Client: What are we starting from, and how does it sit?

The target is the inactive peptidyl-prolyl cis-trans isomerase shutdown-like isoform X1 of Drosophila miranda, possibly just one domain: MGCPPRIRPRSDGLFKIEVLHFTLIGDSDAFASMAAVDRDKFAIVYPKALDMHMHGKDWVKRFRYRNAVTAFERAVSSLNYCRLANDEDERKQIALLITLNQNLMICYNKLHNPKRVCITMKALRRLTENKPSKAL

The starting design is a 70-residue minibinder: MLIRATADDGIEIDADIVRLSNGNFLADATAYDEDGNPLESAPEEVPKPSSLMDEALRIVRKTYRKLLAQ

The predicted pose of the binder on its target:
């Protein structure tokens, strides 16, 4: 049956808990094991950033924009901290950062947050002007 | 899995437990004020938890305690 389990937190009056979404559990073990990478920081970070990007897009489909922003910002933050070993990794990083920031701009607009839209636009400008897709 | 925990003081914490492609999970909690502004965020990468709900509640409580300690 599709009903969520009866989960009743017993945090004596501290929190009211609402389950907003219960996504995939179970058959993903085979899928999850394919992504192990151990060469450098980017090789570990990039698949995680892709996971967060897909998760954020799922939240957008469900109109949960603040949760989408959280996922996209996690991806952006993790990508910005990683070390790049080569030009191919840098190209992949920039391409994903552009997509993430485009999605962030959409979400921040839906959340009526013009300050964050402006910050995101500046990040996009830097990504497209300093590392142009001419190399593609 | 996404849960929303609302404290009596009006603080909302969204806790999201996300399976990563490496097999671990991201336990990601973000606190928000009454206007929806993010106040605190405490993401952790953890091995597969035995209970997604228990993990979500753990990161909610941790995040709330960090917020109150400010």
């Amino acid at each position: 049956m599709g009903c969520p389990p009866r989960i009743r937190p017993r945090s004596d009056g501290l929190f009211k808990i609402e389950v907003l979404h219960f996504t995939l559990i179970g058959d993903s073990d085979a899928f999850a094991s394919m992504a192990a990478v151990d060469r450098d920081k980017f090789a570990i970070v990039y698949p995680k950033a892709l996971d967060m990007h897909m998760h954020g897009k799922d939240w957008v489909k469900r109109f949960r924009y603040r949760n989408a922003v959280t996922a996209f910002e996690r991806a952006v933050s993790s990508l910005n901290y990683c070390r790049l070993a080569n030009d191919e990794d840098e190209r992949k990083q920039i391409a994903l950062l552009i997509t993430l920031n485009q999605n962030l701009m959409i979400c921040y607009n839906k959340l009526h947050n013009p300050k964050r839209v402006c910050i995101t636009m500046k990040a996009l400008r830097r990504l497209t002007e300093n590392k142009p897709s001419k190399a593609l | 899995m996404l849960i929303r925990a609302t404290a009596d003081d009006g603080i909302e914490i969204d806790a999201d437990i996300v399976r990563l492609s490496n097999g671990n999970f991201l336990a990601d909690a973000t606190a928000y004020d009454e206007d929806g502004n993010p106040l605190e965020s405490a993401p952790e990468e953890v091995p597969k938890p035995s209970s997604l709900m228990d993990e979500a509640l753990r990161i909610v409580r941790k995040t709330y305690r960090k917020l109150l300690a400010q």

Consultant: It has no reliably predicted position on the target. Every structure and binding outcome here is computed, not measured.

Client: What do the binder mutations T6F, I13M and V18T do?

Consultant: They come out behind in the prediction. All lie in the first two strands, but neither design docks convincingly, so contacts cannot explain the difference.

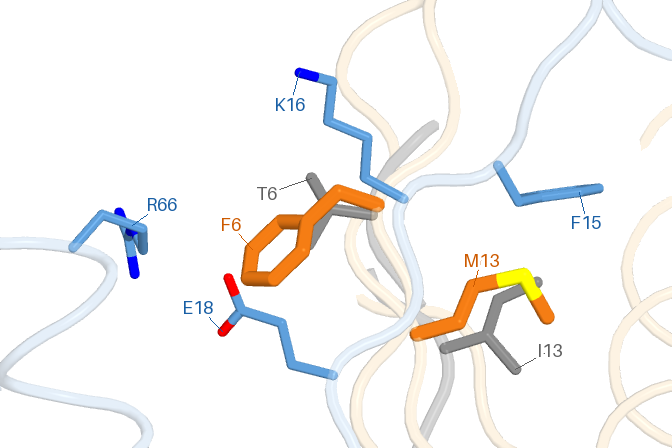
T6F and I13M near target Phe15, Lys16 and Arg66, with the old binder superimposed on the new pose; old side chains are gray, new ones orange and target residues blue. Dashes in these pictures mark polar contacts in a single prediction; some don't hold up in repeat predictions, and the text doesn't count them.

Client: And P43A?

Consultant: Predicted binding is greatly improved, and this mutant becomes the incumbent. A defined pose appears, with Ala43 grazing target Arg74. That contact seems too slight to explain the gain. More plausibly, replacing proline, which lacks a backbone NH, lets the fourth strand form properly.

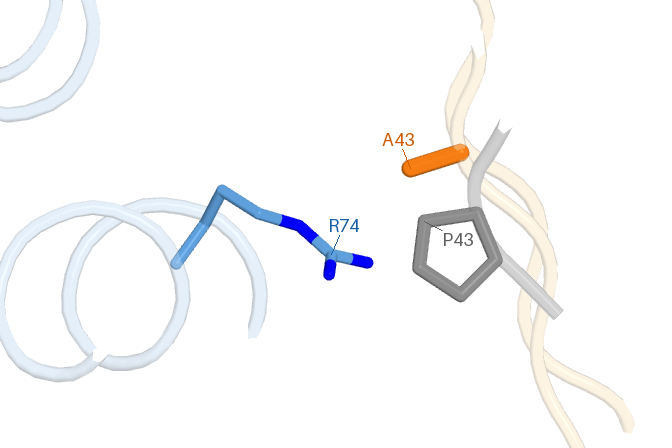
P43A beside target Arg74.

Client: What if we add M1Y, V18S and S41E?

Consultant: They are expected to hurt badly. In the incumbent, Met1 rests against target Val19 and Phe22, Val18 against target Met52 and His55, and Ser41 skims target Arg74. The mutant has no dependable pose. Serine may leave Val18's partners poorly covered, though its effect is not isolated.

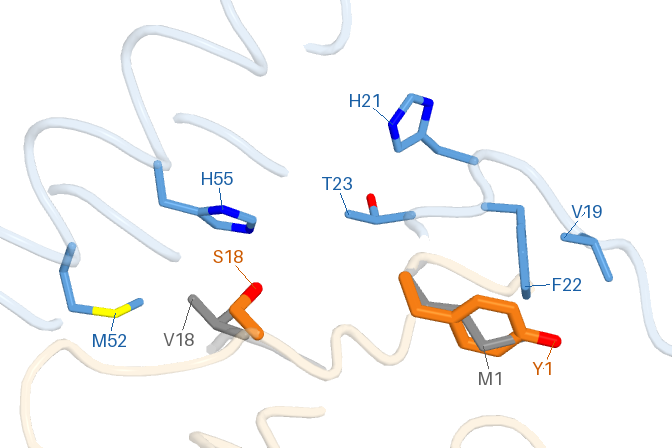
M1Y and V18S overlaid on the incumbent's pose, near target Val19, Phe22, Met52 and His55.

Client: How about T6I, D14N and E45L?

Consultant: This mutant falls far behind in the prediction. Binder Thr6 makes a backbone hydrogen bond with target Lys16. Asp14 forms a salt bridge with target Arg66 and hydrogen-bonds to target Asn67, while Glu45 pairs with target Lys48. Neutralizing those acids could explain why the docking becomes uncertain.

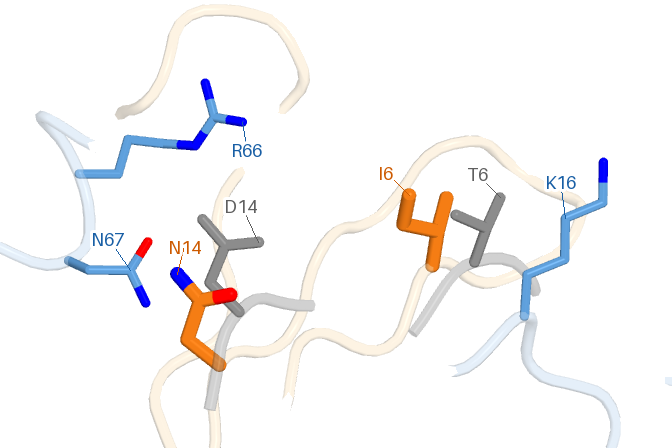
T6I and D14N with target Lys16, Arg66 and Asn67.

Client: What about D9L, D14Y and G23F?

Consultant: Predicted binding is sharply reduced, with no clear placement. Binder Asp9, in a loop, has no lasting target contact, and Gly23 only brushes target Phe31. Tyrosine cannot reproduce Asp14's salt bridge to target Arg66, but the other mutations might also disturb the fold.

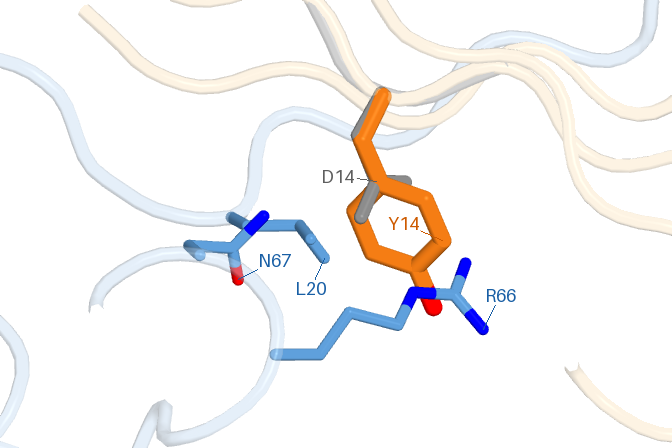
D14Y overlaid on the incumbent's pose, near target Arg66 and Asn67.

Client: And L52H alone?

Consultant: It is predicted to destabilize the complex severely. Leu52, in the binder's helix, lies against Ile25 in a target loop. With histidine the pose is no longer credible, suggesting that a polar ring suits this greasy contact poorly.

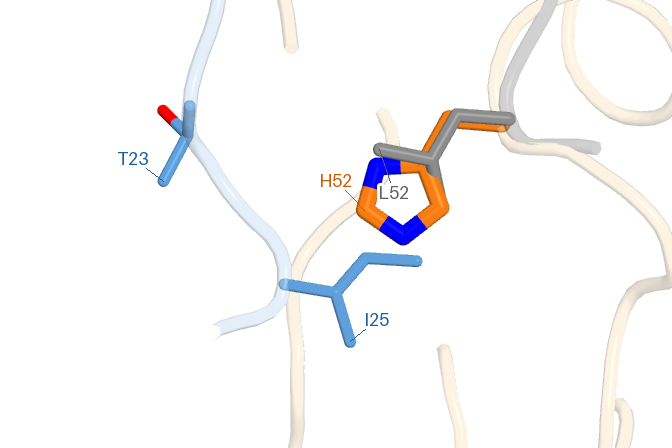
L52H overlaid on the incumbent's pose, near target Thr23 and Ile25.

Client: How do I3F, A5K and N24K fare?

Consultant: They come out far behind in the prediction, without a settled pose. On the binder's first strand, Ile3 meets target Val19 and Ala5 meets target Phe15; Asn24 just reaches target Phe31. Added bulk and charge may disrupt that strand's nonpolar face.

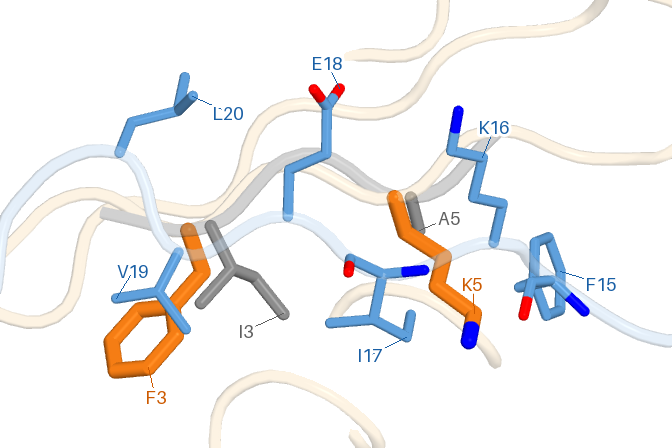
I3F and A5K overlaid on the incumbent's pose, along target Phe15 to Leu20.

Client: What happens with T6I, L20N and E45I?

Consultant: Predicted binding drops steeply, and the binder's position becomes doubtful. Isoleucine could in principle keep Thr6's backbone bond to target Lys16. However, Leu20, which leans on target Asp51, turns polar, and Glu45 loses the charge that pairs with target Lys48. No single cause can be assigned.

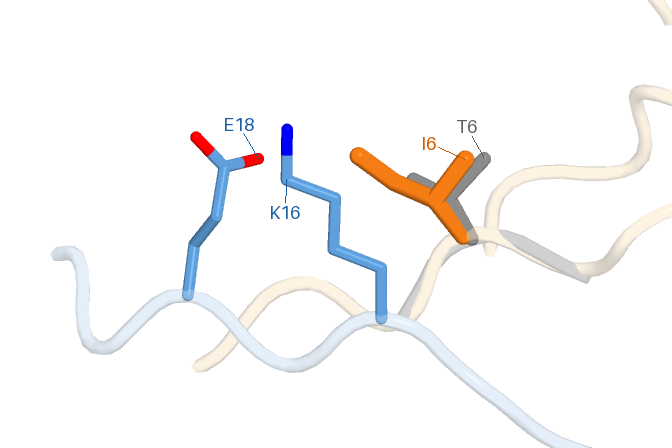
T6I overlaid on the incumbent's pose, near target Lys16 and Glu18.

Client: And Y32L?

Consultant: That mutation is expected to hurt greatly. Tyr32, on the binder's third strand, lies against target Arg66 and hydrogen-bonds to target Thr70. Leucine has neither the flat ring nor the hydroxyl, probably why no convincing pose remains.

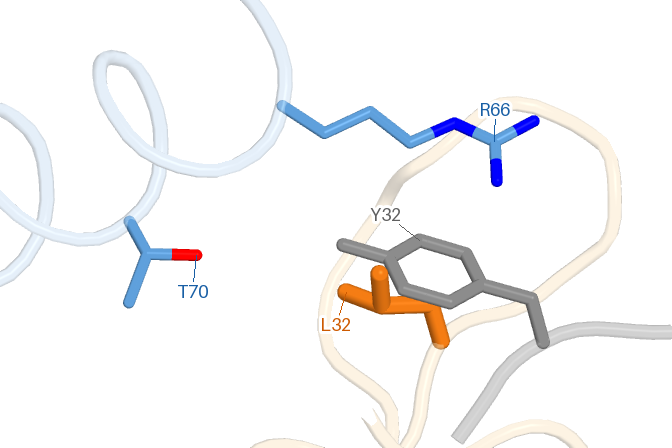
Y32L with target Arg66 and Thr70.

Client: What does I3V do?

Consultant: Predicted binding is much reduced. Binder Ile3 sits firmly against target Val19, whereas valine only skims the stretch from target Ile17 to Leu20. Binder Tyr32 also loses its hydrogen bond to target Thr70, so removing one methylene group may shift the wider interface.

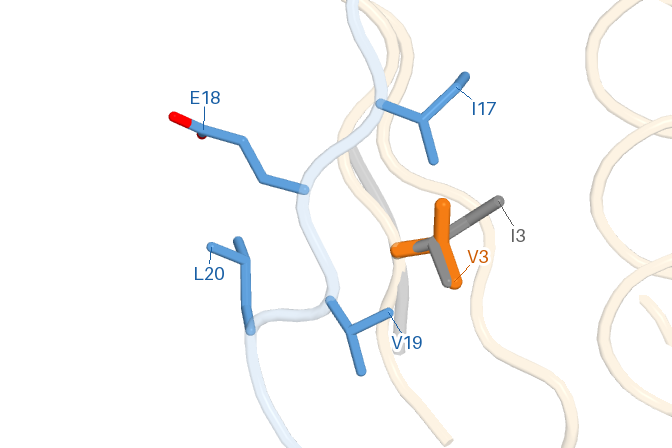
I3V beside target Ile17 to Leu20.

Client: How about A5S, L20K and K48L?

Consultant: The mutant lands far behind in the prediction and docks unreliably. Binder Ala5 contacts target Phe15, Leu20 contacts target Asp51, and the loop residue Lys48 contacts target Ile25. Lysine near an aspartate and leucine near an isoleucine look reasonable, so the contacts do not readily explain this.

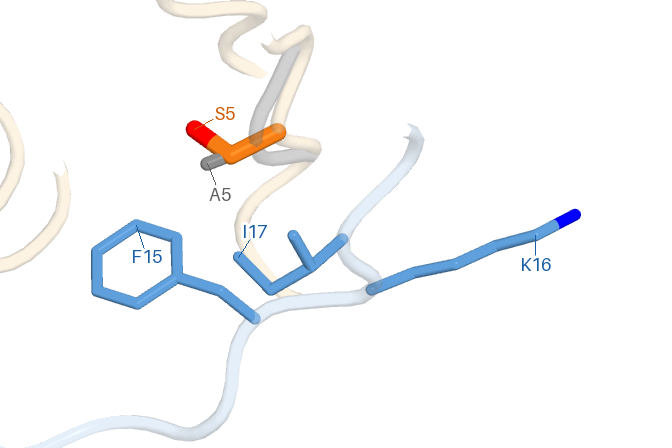
A5S overlaid on the incumbent's pose, near target Phe15, Lys16 and Ile17.

Client: What about A43V, Y64F and R65K?

Consultant: Together they are predicted to destabilize the complex strongly, leaving its arrangement unresolved. Binder Ala43 grazes target Arg74; in the helix, Tyr64 rests on target Phe15 and Arg65 has no persistent partner on the target. These are conservative changes, and the contacts reveal no culprit.

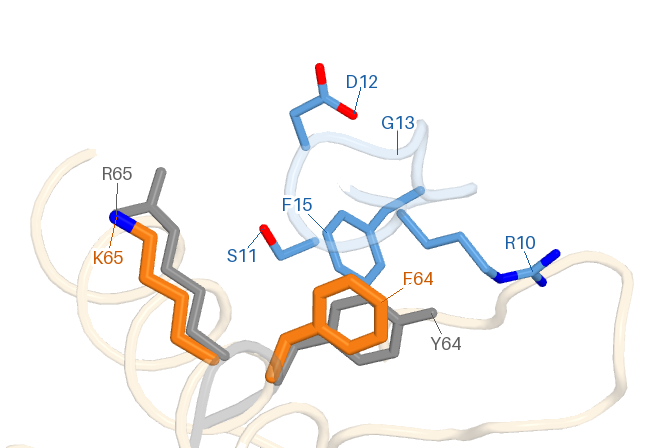
Y64F and R65K overlaid on the incumbent's pose, near target Arg10 and Phe15.

Client: And L2I, A7P and M53I?

Consultant: They are expected to hurt considerably, and no trustworthy pose emerges. Binder Leu2 makes backbone hydrogen bonds with target Leu20 and His21 and nestles against target Leu20, Trp59 and Asn67. Ala7 meets target Phe15, and Met53 brushes target Val19. Altered branching or a proline could upset the strand pairing.

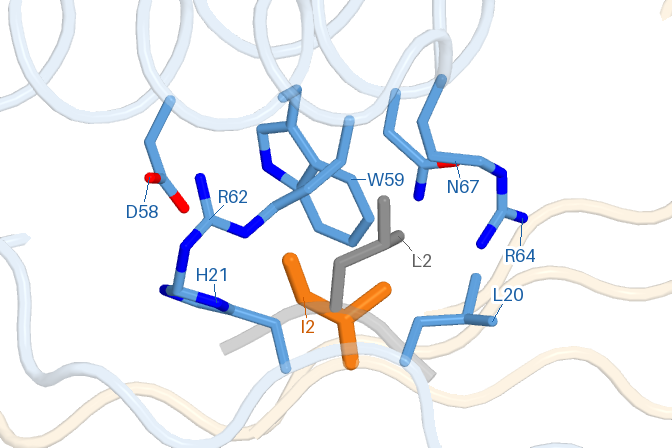
L2I among target Leu20, His21, Trp59 and Asn67.

Client: What do I3T, V18A and M53F give?

Consultant: Predicted binding is heavily reduced, although a pose survives. Binder Thr3 still contacts target Val19, Phe53 gains packing against target Ile17 and Val19, and Leu52 now reaches target Phe22. But Ala18 loses Val18's contact with target Met52 and only skims target His55. That loss, or threonine's polarity, may outweigh the additions.

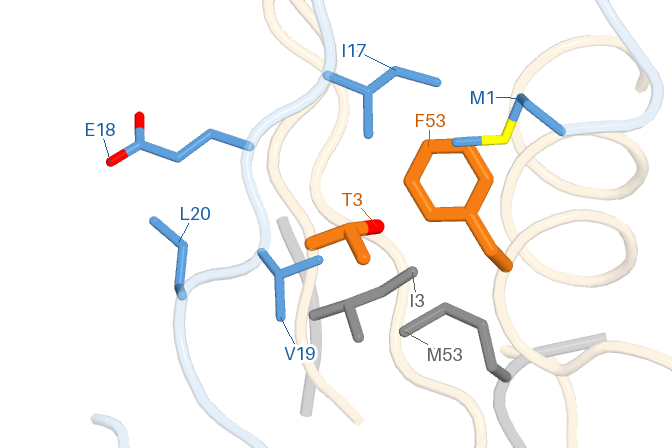
I3T and M53F beside target Ile17 to Leu20.

Client: And V60G?

Consultant: It comes out far behind in the prediction, with the docking unclear. Val60, in the binder's helix, presses against target Phe15. Glycine removes that side chain and tends to loosen helices, and either effect could matter.

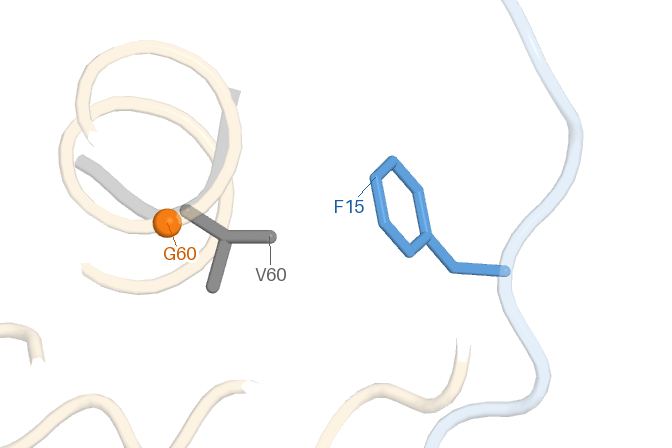
V60G overlaid on the incumbent's pose, beside target Phe15.

Client: What about I13V, S50K and L68Q?

Consultant: They come out ahead in the prediction, and this mutant becomes the incumbent. In the binder, position 13 gives up a faint contact with target Phe15, the new loop Lys50 grazes target Ile25, and the helix's Gln68 drops leucine's packing against target Arg10. Those changes do not obviously explain the gain, and none can be credited individually.

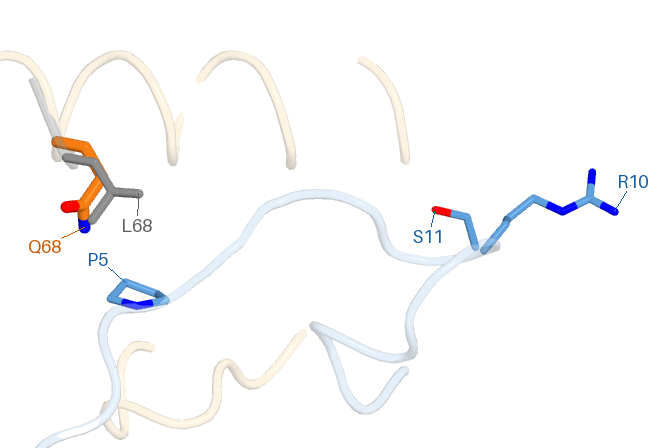
L68Q near target Pro5, Arg10 and Ser11.

Client: Which design is best overall?

Consultant: The one carrying P43A, I13V, S50K and L68Q. It has a confidently modelled interface and comes out far ahead of the start in the prediction.

Its sequence is: MLIRATADDGIEVDADIVRLSNGNFLADATAYDEDGNPLESAAEEVPKPKSLMDEALRIVRKTYRKLQAQ

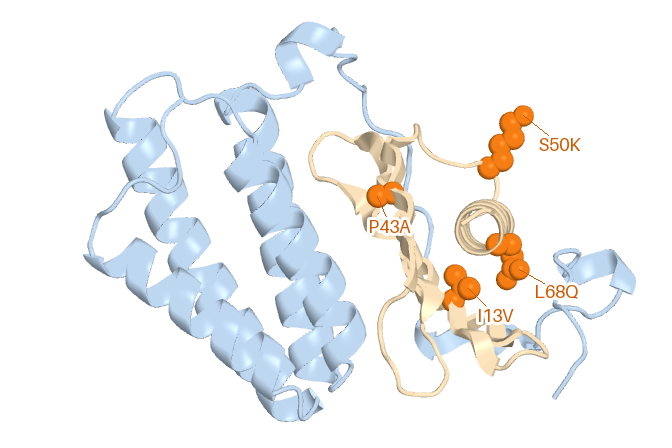
The final complex, with the target pale blue, the binder pale orange and side chains that differ from the start as orange spheres.

Client: So what does this target want from a binder?

Consultant: The predictions favor a strand that pairs with the target's own, through backbone bonds from binder Leu2, Arg4 and Thr6 to the stretch from target Lys16 to His21. Nonpolar side chains surround this pairing: binder Ile3 against target Val19, and Ala5, Ala7, Val60 and Tyr64 around target Phe15. Binder Leu52 covers target Ile25, while Val18 and Leu26 cover target Met52.

The target's basic residues are matched by acids: binder Glu12 and Asp14 for Arg66, Asp28 for Arg74, and Glu45 for Lys48. Binder Asp16 hydrogen-bonds to target His55 and Trp59, and Tyr32 offers a ring to target Arg66 and a hydroxyl to target Thr70.

Single mutations give the firmest guidance. In the binder, the predictions favor alanine over proline at 43, and argue against shortening Ile3 to valine or replacing Tyr32 with leucine, Leu52 with histidine or Val60 with glycine. Keeping Val18, Asp14 and Glu45 also looks prudent, though that rests on combined mutations.